The binder covers an arginine-rich patch of loops, helices and strands on a uracil DNA glycosylase superfamily protein from Hyphomicrobiales. One target loop offers both a phenylalanine to pack around and a stretch of backbone to pair with.

The target sequence is: MARRWRGDQWGDSSNVLGGLRLLVLGESHYHETAPIGTDIPDMTEQVVSHHLAGGNYQFFSRIERLVMGEGARYQPAEFWHSVVFYNYIPVVAANTSRKRPPDELWYGVAPRLFQDLVKQIEAEAILVCGTQLWRRMPAGLVERHDAYQAGGRGWREREYEVAMPYRAIAAHIPHPSGSFGWSFERCRPVIQHLKRRVDEVRAELDAPPIAPGH

The starting design, a 68-residue minibinder, is: MISFEFMLDGEYYGEVKLNDEQLEEFIKLEDMLEEIEDGDLSDEEREEMMREFRRRFERFLREVRRSQ

Predicted structure:
């Protein structure tokens, strides 16, 4: 199974996210020639490393810009070394970027591996990159409808167990490289929502503050 | 107005502004795509609905382009 990308500054209070434990969750990998279902253990790490080496992938660049915000100064490496990135389907799922993964890959080990990862990394926030991914993921502990408003509609939130009473707050965006349409203005409120909710969860847990103002 | 980035017929449109009415139609198209992907449909039914979705989405994009 492909290992998650784990940034070198994960959880460090001095990173560009101030130590927020953000899981960026993608759907799947494609590979032009490897058979569907092929296990390439470092495939996720290779793709992130290639982006940082100048590959300029739209998927990753849009996530950077979305999370960091308009006008922020940062290097791509500073961002990706502050997060964990993982694809929900951790094997080759398609041979082109526009093909739907086979249903059996959604319902096999993927849900358990995702839930295990969330606990293992003690995620605080999960940015789910894709509407189909969001719909196929486990229901979690709680789902709230209309948890925040953006782009003319209400959006959902979920809580996933980490170690009770600790839980991760998840919200989704449309796929960053999908052909249907992309809007930074429509998606940006998700980041504000996740940060606000994480602050609330931290306050409930009586955990040491990350910054003044809790 | 909300800015979007779209792909139509292999051409990339990096900034397209939608008014409230156009955004409402875009949201309806999102809901249609969700039904196609998640609905209890045969492969044939899904393909037919996807063709109709593409037709409506292309019409939507042409109308949006005219309004720019």
């Amino acid at each position: 199974m492909a290992r998650r990308w784990r940034g070198d500054q994960w959880g460090d209070s001095s990173n560009v996210l101030g130590g927020l434990r953000l899981l960026v969750l993608g759907e799947s990998h494609y590979h032009e020639t490897a058979p569907i279902g092929t296990d390439i253990p470092d495939m996720t790490e290779q793709v992130v490393s290639h982006h940082l080496a100048g590959g300029n992938y739209q998927f990753f660049s849009r996530i950077e810009r979305l999370v960091m915000g308009e006008g922020a100064r940062y290097q791509p490496a500073e961002f990706w070394h502050s997060v964990v990135f993982y694809n929900y389907i951790p094997v080759v799922a398609a041979n082109t970027s526009r093909k739907r993964p086979p249903d059996e890959l959604w319902y096999g080990v993927a849900p358990r591996l995702f839930q295990d990862l969330v606990k293992q990394i003690e995620a605080e926030a999960i940015l789910v990159c894709g509407t189909q991914l969001w719909r196929r993921m486990p229901a979690g502990l709680v789902e709230r409808h209309d948890a925040y408003q953006a782009g003319g509609r209400g959006w959902r939130e979920r809580e996933y167990e980490v170690a009770m009473p600790y839980r991760a707050i998840a919200a989704h965006i449309p796929h960053p490289s999908g052909s249907f349409g992309w809007s930074f203005e429509r998606c940006r409120p998700v980041i504000q929502h996740l940060k606000r909710r994480v602050d609330e969860v931290r306050a409930e847990l009586d955990a040491p503050p990350i910054a003044p103002g809790h | 107005m909300i800015s979007f980035e779209f792909m139509l017929d292999g051409e990339y449109y990096g900034e397209v502004k939608l008014n409230d009415e156009q955004l409402e139609e875009f949201i309806k198209l999102e809901d249609m795509l969700e039904e196609i992907e998640d609905g209890d449909l045969s492969d044939e039914e899904r393909e037919e609905m996807m063709r109709e979705f593409r037709r409506r989405f292309e019409r939507f994009l042409r109308e949006v382009r005219r309004s720019q």

The binder's first strand runs along the target loop from F180 to S183, while its first helix faces target R135, R153 and R186. Each variant is compared with the working design, the best one so far. All structures, and every gain, loss or lack of change described here, are computed estimates rather than measurements.

What do I27Y and R46Y do to the starting design? In the first helix, I27 rests on target G152; in the second, R46 lies near the like charge of target R100. Predicted affinity increases, and both mutations are kept. Y27 hydrogen-bonds to the backbone of target G151 and lies against R153 and R186, while Y46 meets target R100. Broader packing and relief of charge repulsion may both contribute.

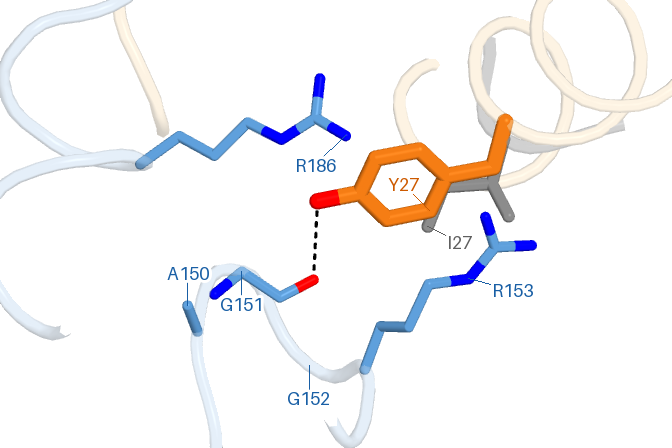
I27Y is shown with the old side chain gray, the new one orange, and target A150, G151, G152, R153 and R186 blue. Only one of the repeated predictions is pictured each time, with dashes for its possible hydrogen bonds; the text counts only contacts that most of the models share.

How does the first strand respond to F4L with M7H? F4 touches target G181, W182, S183 and R186, and M7 pairs its backbone with target F180. Predicted affinity is about unchanged, so the working design stays. L4 reaches only target G181 and S183, while H7 touches target G178 and pairs with S179. Binder I2 also settles against target E185 and R186, so new contacts may offset lost ones.

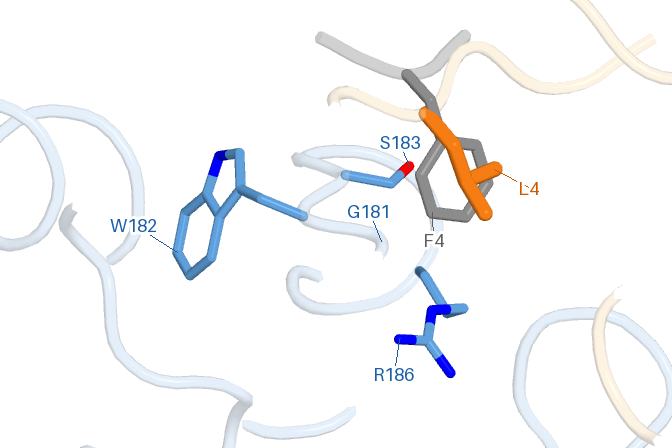
F4L is shown beside target G181, W182, S183 and R186.

What follows from M1G and E37Q? The terminal M1 only grazes target E185, and E37, in the first helix, makes backbone hydrogen bonds with target R100 and R136. This variant is a better predicted binder and becomes the working design. G1 remains marginal, and Q37 retains just the bond to target R100, so the contacts do not explain the gain.

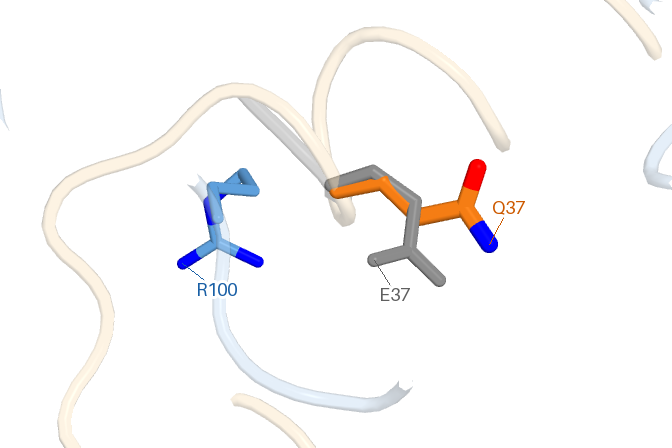
E37Q is shown near target R100, with the old binder laid onto the new pose.

What if F4L is paired with M7Y? F4 now lies against target G181, S183 and R186, and M7 still bonds to the backbone of target F180. The variant is predicted to bind far worse and is dropped. L4 loses target R186, and Y7 exchanges the backbone pairing for a hydrogen bond to target Q58. Either mutation could loosen the strand's hold on the loop.

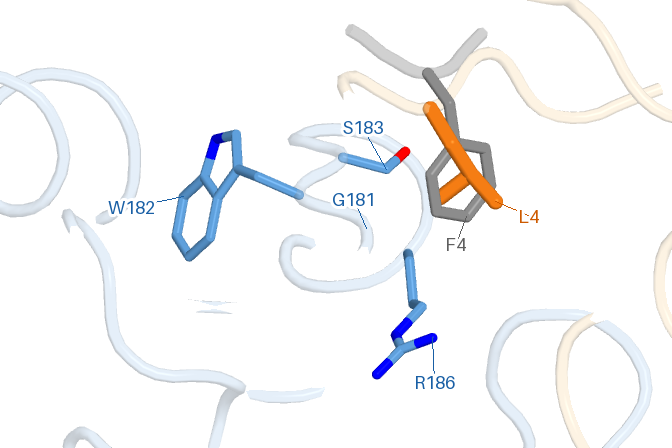
F4L appears with target G181, W182, S183 and R186.

How do I2M and E34L fare? On the first strand, I2 only brushes target G151, S183, E185 and R186; on the first helix, E34 touches target T131 and forms a salt bridge with R135. The pair is expected to help and is carried forward. M2 packs against target E185 and R186, and L34 against target T131 and Q132, with a backbone hydrogen bond to the latter. Binder E35 takes over the bridge to target R135, so the design seems to gain packing without sacrificing charge pairing.

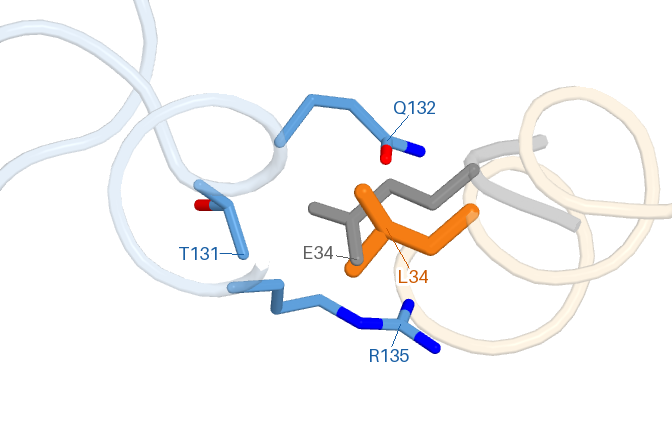
E34L is drawn among target T131, Q132 and R135.

What happens with F4I and L8Y, both in the first strand? F4 sits on target G181 and S183, while L8 hardly reaches target F180. Predicted affinity decreases sharply, and neither mutation is kept. I4 holds only target G181, Y8 finds no lasting partner, and binder L34 loses its bond to target Q132. A branched isoleucine may cover the loop less well than a flat ring.

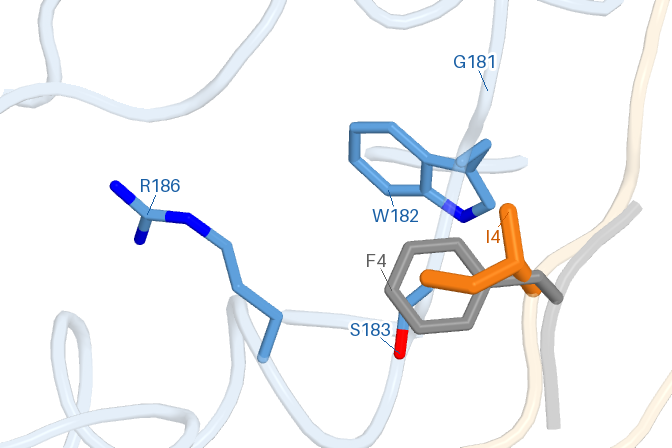
F4I is shown against target G181, W182, S183 and R186.

How does the first helix take L23N and Y27D? L23 rests on target G151, while Y27 bonds to the backbone of target A150 and G151 and packs against R153 and W155. The result is a far poorer predicted binder, which is set aside. D27 forms a salt bridge with target R186, which N23 only skims. The binder shifts, and its M7 and F26 lose contacts with target F180. A new charge pair apparently cannot replace the bulk of these side chains.

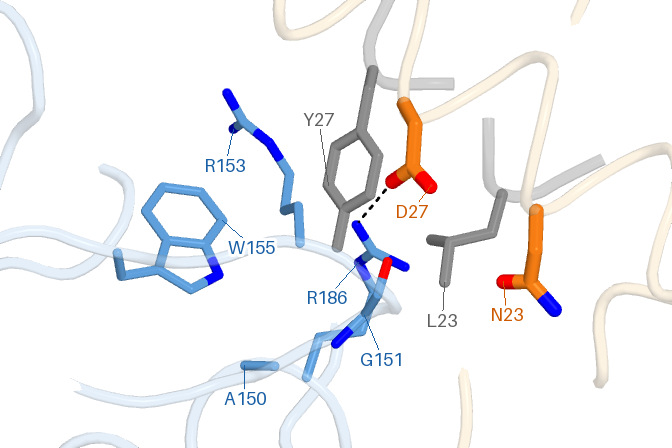
Y27D and L23N are shown with target A150, G151, R153, W155 and R186.

What about F4L together with D9E? F4 covers target G181 and S183, and the loop residue D9 scarcely meets target R98. This combination is expected to hurt and is not retained. L4 keeps both partners, and E9 gains a backbone hydrogen bond with target R98. However, binder S3, M7 and Y27 lose hydrogen bonds to target E185, F180 and G151 respectively, which may outweigh that gain.

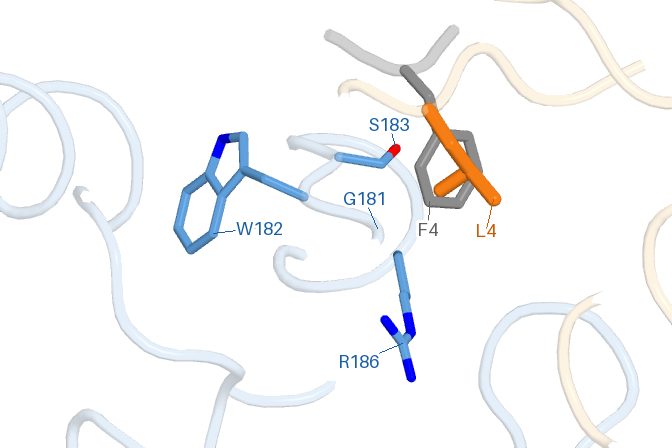
F4L is viewed alongside target G181, W182, S183 and R186.

Where does F4L with M7S lead? F4 contacts target G181 and S183, and M7 pairs with the backbone of target F180. Predicted binding is much worse, leaving the working design in place. S7 preserves the pairing, but L4 loses target S183 and binder Y27 loses target W155. Thinner packing is a plausible cause.

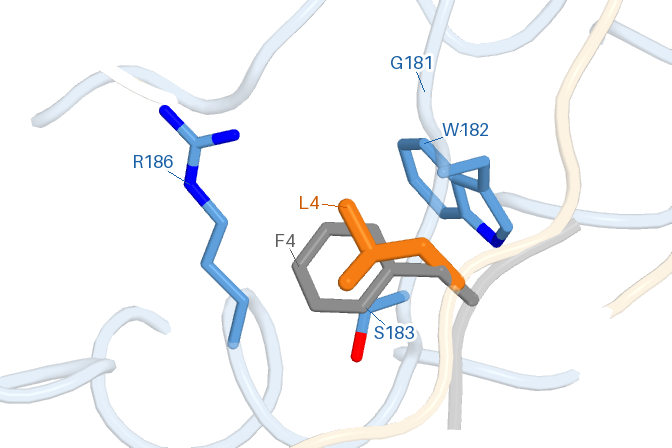
Target G181, W182, S183 and R186 are drawn around F4L.

What is the effect of F4H and M7I? Again, F4 starts against target G181 and S183, with M7 bonded to target F180. This variant is a much poorer predicted binder and is discarded. I7 maintains the backbone bond, while H4 touches only target S183. A smaller, more polar ring may suit target G181 poorly, though the effect of I7 cannot be separated out.

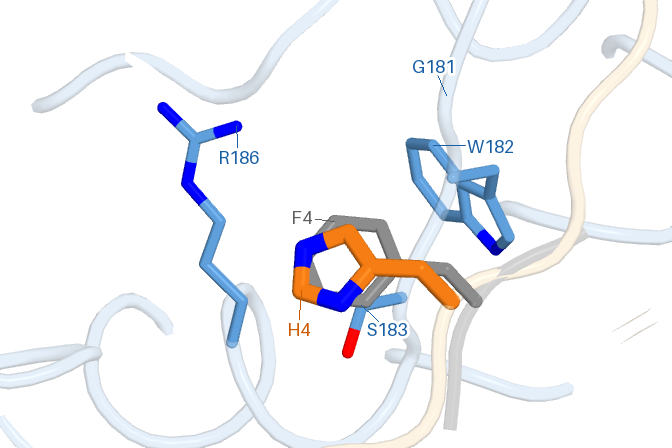
F4H is shown next to target G181, W182, S183 and R186.

What comes of K17S and Q37E? K17, on the second strand, has no stable target contact; Q37 hydrogen-bonds with target Q132 and makes a backbone bond with R100. Predicted affinity stays roughly level, and the working design is retained. S17 also lacks a partner, and E37 only grazes target R100 and Q132. The bonds of Q37 may therefore matter little, or a negative charge near arginine may compensate.

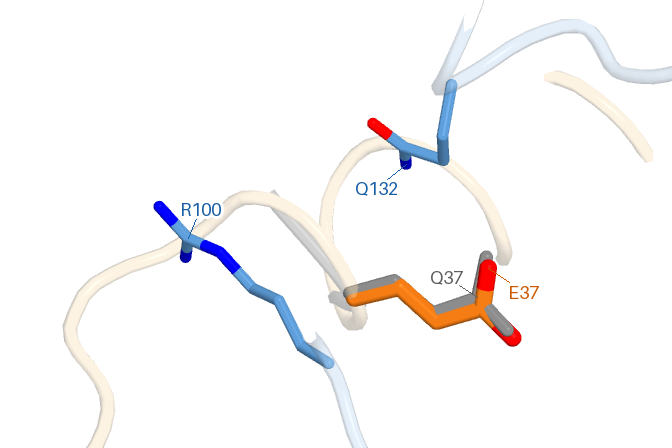
Q37E is drawn with target R100 and Q132.

How does F4L behave alongside E35A? F4 lies on target G181 and S183, and E35, in the first helix, bridges to target R135. A large decrease in predicted affinity rules the variant out. L4 keeps only target G181, A35 has no steady contact, and the backbone pairing of binder M7 slips from target F180 to S179. Both the missing charge and the disturbed strand could be responsible.

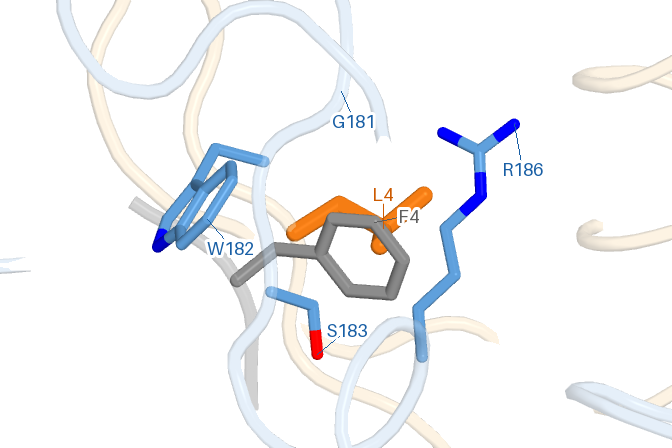
F4L is pictured near target G181, W182, S183 and R186.

What does combining F4I with M7Y produce? F4 meets target G181 and S183, while M7 bonds to the backbone of target F180. The variant is predicted to bind worse and is not adopted. Y7 keeps that bond and adds one to target R62, but I4 loses target S183. Binder F6 and E30 also come away from target G181 and F180 respectively, suggesting a looser fit around the loop.

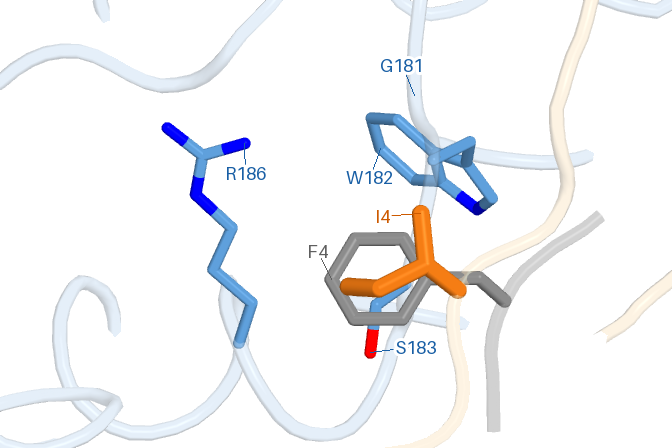
F4I appears beside target G181, W182, S183 and R186.

What do L29E and E35Q change in the first helix? L29 packs against target F180, and E35 pairs with the charge of target R135. Together they are expected to hurt greatly, so neither is kept. E29 makes only glancing contact with target F180, and Q35 has no consistent partner. A carboxylate is probably a poor neighbour for that ring, and a neutral amide cannot form the salt bridge.

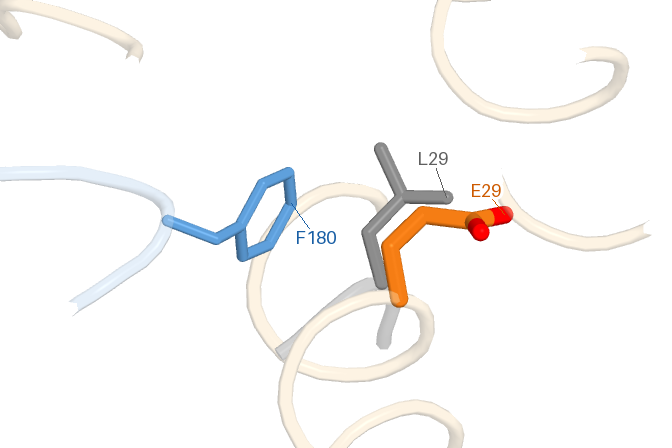
L29E is shown facing target F180.

How do F6Y and L34S compare with the working design? On the first strand, F6 rests against target F180 and G181; L34 packs against target T131 and Q132 and has a backbone bond with the latter. Predicted affinity falls steeply, and the variant is dropped. Y6 retains only target G181, S34 merely brushes target T131 and R135, and binder M7 loses its pairing with target F180. More polar side chains seem to erode packing at both sites.

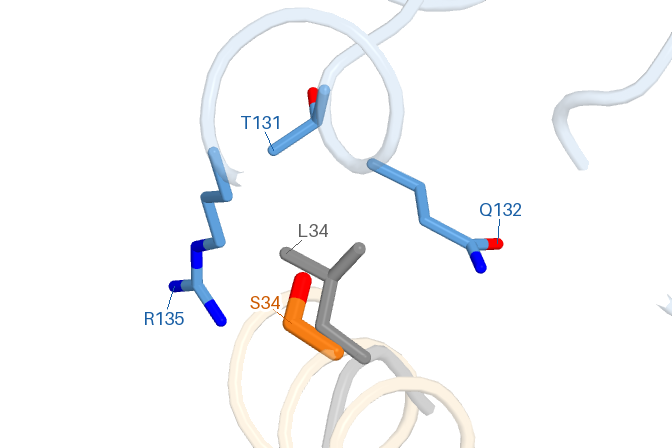
L34S is drawn with target T131, Q132 and R135.

What results from F4L with K28E? F4 touches target G181 and S183, whereas K28, in the first helix, has no regular target partner. This is a far poorer predicted binder, and the working design stands. E28 likewise makes no steady contact, L4 loses target S183, and binder S3 and M7 lose backbone bonds with target E185 and F180 respectively. The strand disturbance is a likely cause, although the charge reversal could act indirectly.

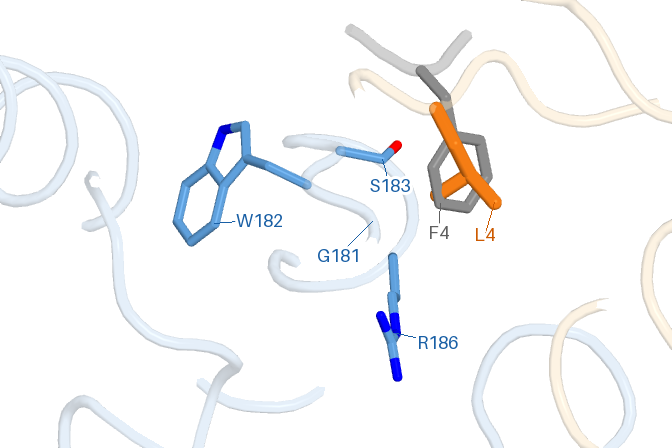
F4L is seen with target G181, W182, S183 and R186.

The best design overall combines M1G, I2M, I27Y, E34L, E37Q and R46Y. It is predicted to bind far better than the starting design, and its interface is modelled with confidence.

Its sequence is: GMSFEFMLDGEYYGEVKLNDEQLEEFYKLEDMLLEIQDGDLSDEEYEEMMREFRRRFERFLREVRRSQ

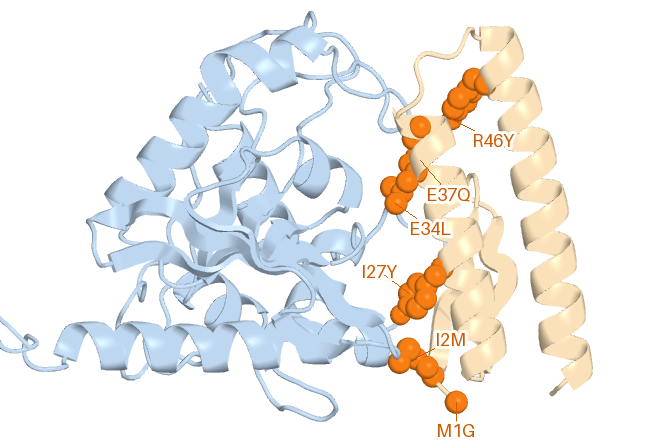
The final complex is shown with the target pale blue, the binder pale orange, and side chains that differ from the start as orange spheres.

The predictions favor a binder that encloses target F180 in a largely hydrophobic pocket, here built from F6, F26, L29, L33, F53 and F57, with E30 alongside. Next to it, binder S3, E5 and M7 make backbone hydrogen bonds along the target stretch from F180 to E185, and binder M2 covers target E185 and R186. Phenylalanine is the preferred choice at binder position 4, over target G181 and S183. Every variant replacing it has lower predicted affinity except F4L with M7H, although it is never mutated alone.

Along the first helix, the favored design has a large, hydrogen-bonding aromatic at position 27 and a hydrophobic side chain at 34, against target T131 and Q132. Acidic binder residues meet the target's arginines: E5 pairs with R62, D31 with R153, E35 with R135, and D38 with R135 and R136. Since the mutations come in pairs, individual roles remain inferences. Still, the predictions argue against removing the acid at position 35 or making the packing residues at 6, 23, 27, 29 and 34 more polar, even on so positively charged a surface.